User: What surface does this nanobody cover on its target, a universal stress protein from an unclassified Haladaptatus?

Target: MRILVAIDSSECSFTALSYALDLYEMGGVELDVVHVTDFKTDATEALVAKAREMLADAGIDTEPEVVTNLGLDTPKASVRVGQRIVELATERGADQIVVGRHGETGMLEKIILGSTSETVVKGAEIPVTVIPA

Starting nanobody: QVQLQESGGGSVQAGGSLKLSCAASGRTISTFSIGWFRQAPGQDREFVATISKSGRTYYADSVKGRFTISRDNAKNTGYLQMNSLKPEDTAVYYCAALGVNEEDGSWDIVYWGQGTQVTVSS

Structure prediction before any mutation:
Amino acid sequence: MRILVAIDSSECSFTALSYALDLYEMGGVELDVVHVTDFKTDATEALVAKAREMLADAGIDTEPEVVTNLGLDTPKASVRVGQRIVELATERGADQIVVGRHGETGMLEKIILGSTSETVVKGAEIPVTVIPA
Amino acid sequence: QVQLQESGGGSVQAGGSLKLSCAASGRTISTFSIGWFRQAPGQDREFVATISKSGRTYYADSVKGRFTISRDNAKNTGYLQMNSLKPEDTAVYYCAALGVNEEDGSWDIVYWGQGTQVTVSS
């Protein structure tokens, strides 16, 4: 089983990575850990370092992959990122996508899913596991 | 509404320099981040550089150290200084007004400029 885990700086996404690592340790799982973004920042370096540490603790020697060069036909960032996650899952033959529910829940908004996770759920043709914080 | 017009493109030999300008009209650009993007023939449009409202800058790895983005809010204009130009920098360059701060490496694109051609010969 191949699982694509998409992370960002949110607490939910690192809980999602932890969930996927628990599955990996039970056996029969390969992990692709990706961060999908329009461009790299200092925050990108920090999240990659944190994910690398979690992977190393599980005995996984690979780096989280930072994926850029997103299609710009869609002006909303969250939609572009979600669309790219779905494309990556197909390109890599993933059997499941694992994502965090969202980074923040607005008090004025009753959203179960953040915009990126919503795009992934709507676009994916494989199981999507959405992890709360 | 904001309208964006790029200028300063042209032909230059490898190792040369160009400075692009992005003049905004209609409303002030000061409430937006400014981005520069480029598109070579047969390729997708790609990120080059961005400057935030407060002046924080980010660059694509391929241009870091060679290109410098800046802005002059009093002139309602953004700039891209391009040094040590290479043939692979040949593209149509677009400026963009970027909405809502995406400090984690993402942005919403609110307005596109019309583009200016940059050609770098060997």

Model: It covers the target's strand end and loop from Thr37 to Thr41, plus Leu72 and the stretch from Pro75 into a helix at Arg80. Numbering is sequential along each chain, not an antibody scheme. The structures and binding effects, however plausible, are computed rather than measured.

User: The binder's Ile109, in CDR3, touches target Leu72 and Pro75, with a backbone hydrogen bond to the latter. Can you tell me whether binding to the target gets worse or better with I109V?

Model: Much worse, the prediction says. No reliable pose emerges. Valine may be too short for this nonpolar patch.

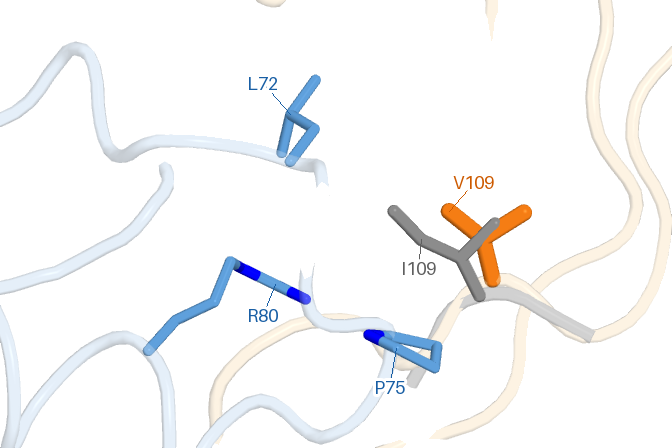
I109V overlaid on the parent pose near target Leu72, Pro75 and Arg80, with the old side chain gray, the new orange and target residues blue. In every panel, a dashed line is a polar contact in that particular model; only those that persist from model to model count as bonds in the text.

User: Binder Ser106, in CDR3, only grazes target Thr37, Asp38, Phe39, Ala77 and Val81. Can S106L out-bind the parent sequence?

Model: Yes, it is predicted to, and it becomes the parent sequence. Leucine settles against all of those but Phe39, and a nonpolar side chain probably suits Ala77 and Val81. Binder Glu102 and Asp104 gain hydrogen bonds to target Thr41 and Ser9 respectively, while binder Phe47 and Thr50 leave Phe39.

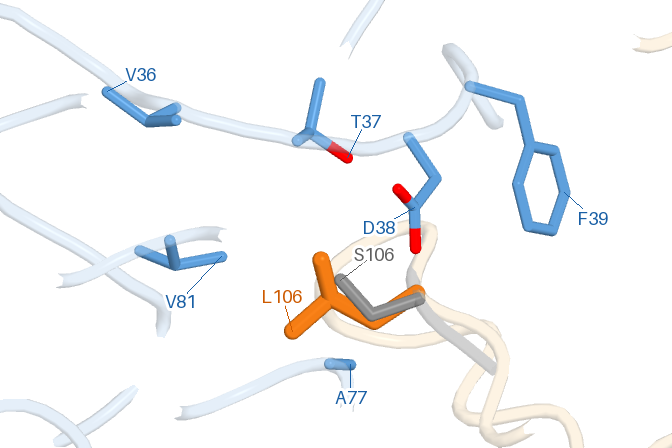
S106L beside target Thr37, Asp38, Ala77 and Val81.

User: The backbone of binder Gly105, in CDR3, hydrogen-bonds to target Thr37, Asp38 and Phe39. Does G105A outperform the parent sequence?

Model: No, it underperforms badly in the prediction. Alanine touches Phe39 but loses that backbone bond, and binder Arg56 loses its salt bridge to target Asp42. Even a methyl group seems to disturb this close approach.

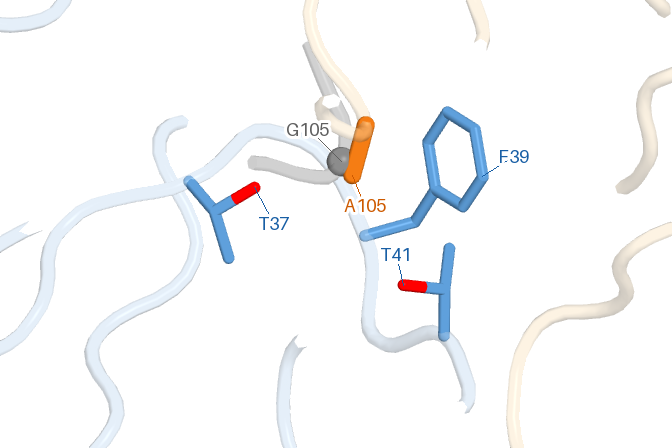
G105A beside target Thr37, Phe39 and Thr41.

User: Binder Asp108, in CDR3, forms a salt bridge with target Lys76 and hydrogen-bonds to Ala77's backbone. Do G105Y, L106N and D108V, replacing it and the glycine and leucine just discussed, leave binding intact?

Model: No, they severely impair predicted binding, leaving no dependable pose. Added bulk, added polarity or lost charge could each be responsible.

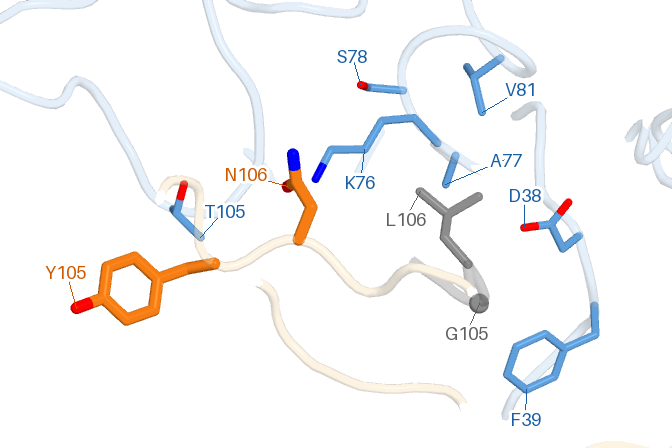
L106N and G105Y overlaid on the parent pose near target Asp38, Phe39, Ala77 and Val81.

User: Is G105W, at the glycine bonded to target Thr37 through Phe39, a better binder than the parent sequence?

Model: No, it is modelled as far poorer. Tryptophan rests against target Thr41, but all the glycine's hydrogen bonds vanish. Its ring probably holds the backbones apart.

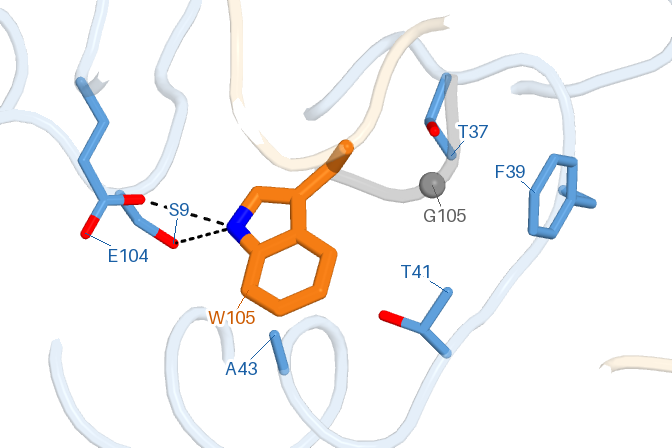
G105W near target Thr37, Phe39 and Thr41.

User: Binder Tyr58, in CDR2, lies against target Phe39 and Thr41, Leu106 against Ala77 and Val81, and Ile109 against Leu72 and Pro75. What are Y58R, L106M and I109Y likely to do?

Model: Likely diminish binding sharply. No trustworthy pose is predicted, and the three mutations cannot be judged separately.

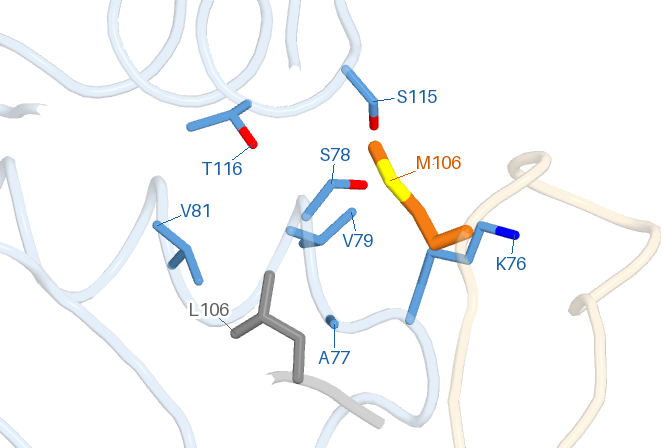
L106M overlaid on the parent pose near target Lys76, Ala77 and Val81.

User: Does binding get worse or better with G105N, at the binder glycine paired with target Asp38 and Phe39?

Model: Far worse, the prediction suggests. Asparagine hydrogen-bonds to target Thr41 and Thr44 and keeps the Thr37 bond, but loses the backbone pairing. New side-chain bonds apparently cannot compensate.

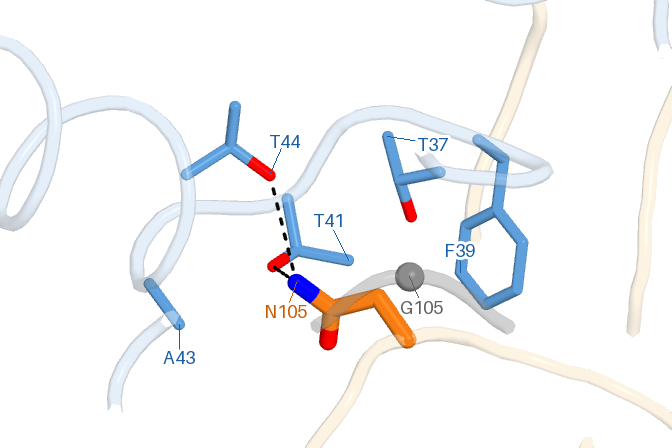
G105N near target Thr37, Phe39, Thr41 and Thr44.

User: Binder Trp107, in CDR3, touches target Asp38, Phe39 and Leu72, and its backbone bonds to Asp38 and Arg80. Can W107Y out-bind the parent sequence?

Model: Yes, by prediction, and it carries forward. Tyrosine keeps those contacts and also leans against Arg80, while binder Phe47 and Thr50 regain Phe39. The smaller ring may fit this space more comfortably.

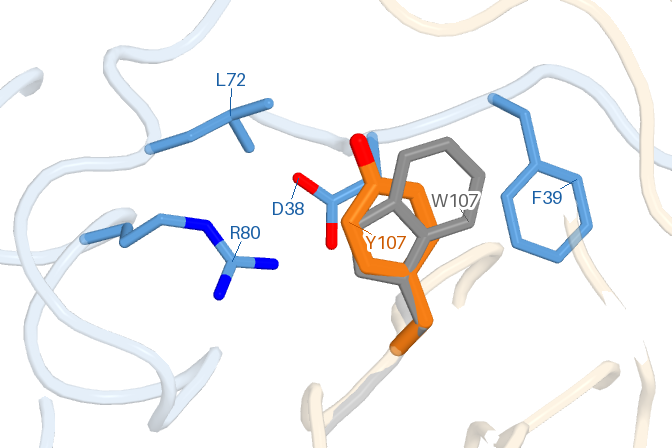
W107Y among target Asp38, Phe39, Leu72 and Arg80.

User: Binder Asp108 pairs with target Lys76 and Ala77's backbone. Does D108F outperform the parent sequence?

Model: No, it is computed to underperform greatly, with no settled pose. Phenylalanine can form neither the salt bridge nor the hydrogen bond, which probably explains the drop.

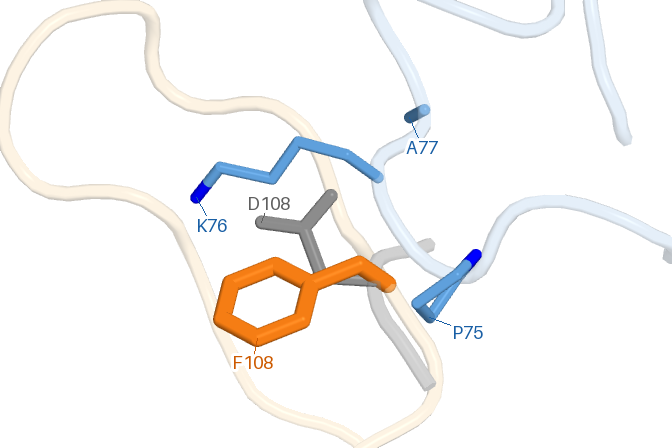
D108F overlaid on the parent pose near target Pro75, Lys76 and Ala77.

User: In CDR3, binder Glu103 touches target Ser9, Leu106 meets Ala77 and Val81, and Tyr107 reaches Leu72 and Arg80. Do E103D, L106S and Y107V leave binding intact?

Model: No, predicted binding suffers heavily. Aspartate only brushes target Ala43, serine makes faint contacts, and valine keeps the backbone bonds but no longer nestles against Leu72 or Arg80. Lost packing is a plausible cause, though no mutation is isolated.

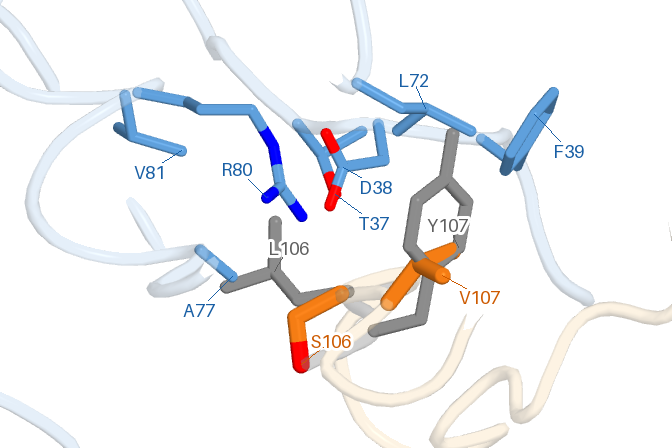
Y107V and L106S near target Asp38, Phe39, Ala77 and Arg80.

User: Is E103N alone, at the binder glutamate touching target Ser9, a better binder than the parent sequence?

Model: No, it is expected to be much poorer. Asparagine makes no lasting target contact, but so small a change hardly explains the drop.

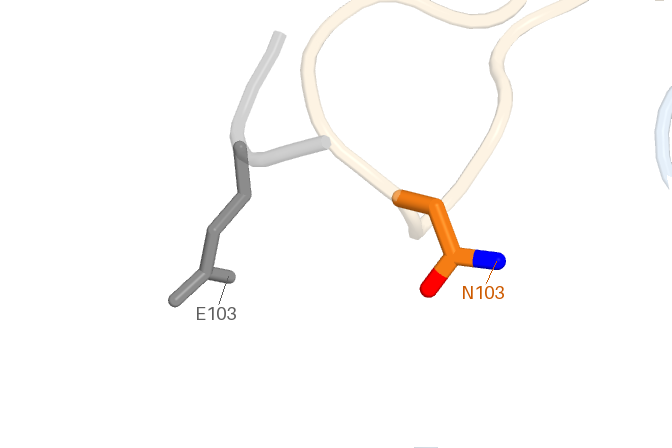
E103N with the parent binder overlaid on the new pose and no target residue near enough to draw.

User: Binder Tyr58 touches target Phe39 and Thr41, Glu102's backbone in CDR3 bonds to Thr41, and Ile109 holds Pro75. What are Y58S, E102D and I109L likely to do?

Model: Likely weaken binding greatly. No credible pose is predicted. Losing the ring or reshaping the isoleucine might matter, but their effects are inseparable here.

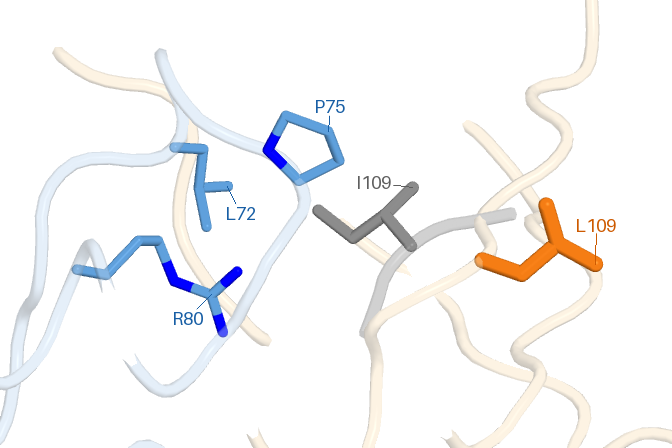
I109L overlaid on the parent pose near target Leu72, Pro75 and Arg80.

User: Binder Thr50, in CDR2, touches target Phe39. In CDR3, Gly99 has no stable contact and Glu103 meets target Ser9. Can you tell me whether binding gets worse or better with T50V, G99E and E103L?

Model: Better, according to the prediction, and this design becomes the parent sequence. Valine still touches Phe39, Glu99 stays clear of the target, and leucine skims target Ser9, Thr41 and Ala43. Valine may suit the aromatic ring, but the contacts single out no mutation.

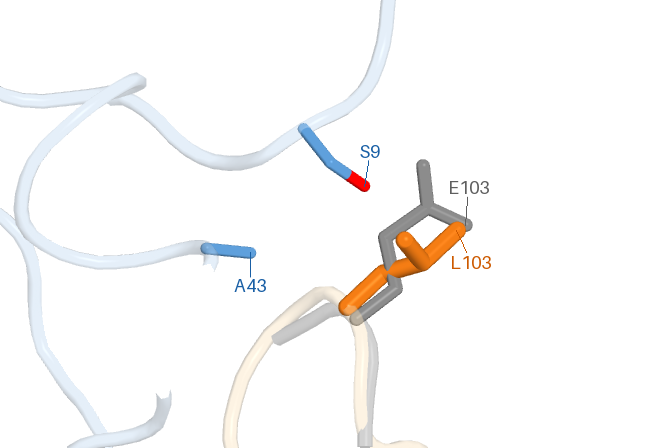
E103L near target Ser9 and Ala43.

User: Binder Val50 touches target Phe39, Leu106 meets Thr37, Ala77 and Val81, and Tyr107 reaches Leu72 and Arg80. Can V50T, L106S and Y107W out-bind the parent sequence?

Model: No, the design is predicted to fall short. Threonine keeps Phe39, but serine makes only glancing contacts and tryptophan lacks the packing against Leu72 and Arg80. This fits the earlier gains at binder positions 106 and 107.

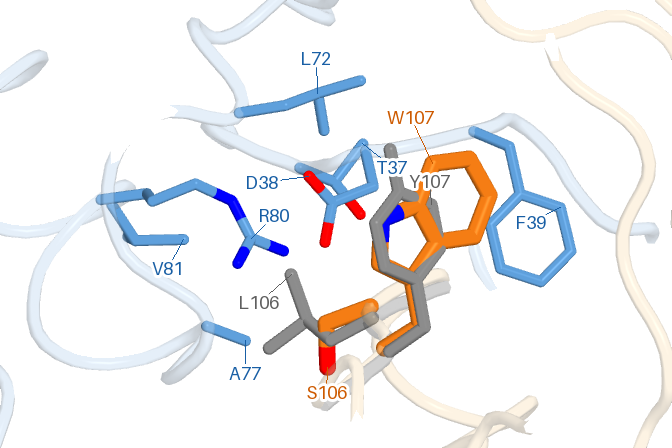
Y107W and L106S near target Phe39, Leu72, Ala77 and Arg80.

User: Binder Leu106 rests against target Thr37, Ala77 and Val81. Does L106V outperform the parent sequence?

Model: No, they perform about alike in the prediction, and leucine stays. Valine retains only Ala77, suggesting that nonpolar character matters more than reach.

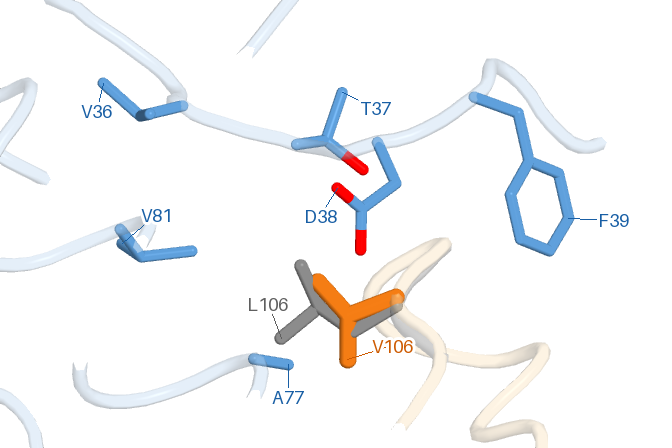
L106V near target Thr37, Ala77 and Val81.

User: Which design is best overall, and what does this target want?

Model: The best carries T50V, G99E, E103L, S106L and W107Y, and is predicted to bind far better than the start.

Final nanobody: QVQLQESGGGSVQAGGSLKLSCAASGRTISTFSIGWFRQAPGQDREFVAVISKSGRTYYADSVKGRFTISRDNAKNTGYLQMNSLKPEDTAVYYCAALEVNELDGLYDIVYWGQGTQVTVSS

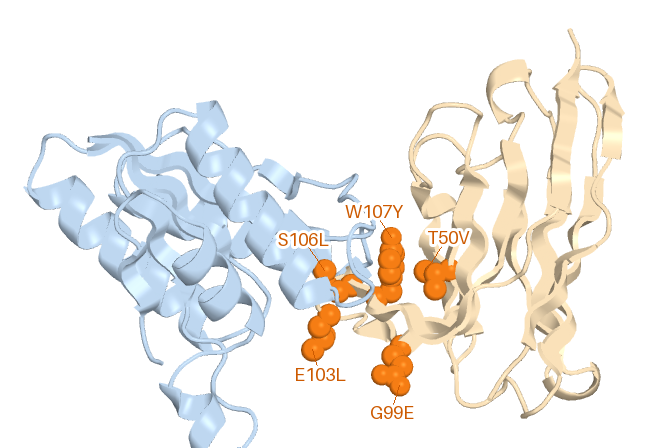
The final complex, with the target pale blue, the binder pale orange and side chains differing from the start as orange spheres.

The predictions favor a CDR3 lying close along target Thr37 to Phe39, with glycine at binder position 105. They favor leucine or valine at binder 106 beside target Ala77, tyrosine at 107 between Phe39 and Arg80, aspartate at 108 for Lys76, and isoleucine at 109 against Pro75. Around these, the binder's framework covers target Leu72 and pairs with Lys40, while binder Phe47, Val50 and Tyr58 surround target Phe39. The predictions argue against adding a side chain at binder 105, serine at 106, removing the charge at 108, shortening 109, or asparagine at 103.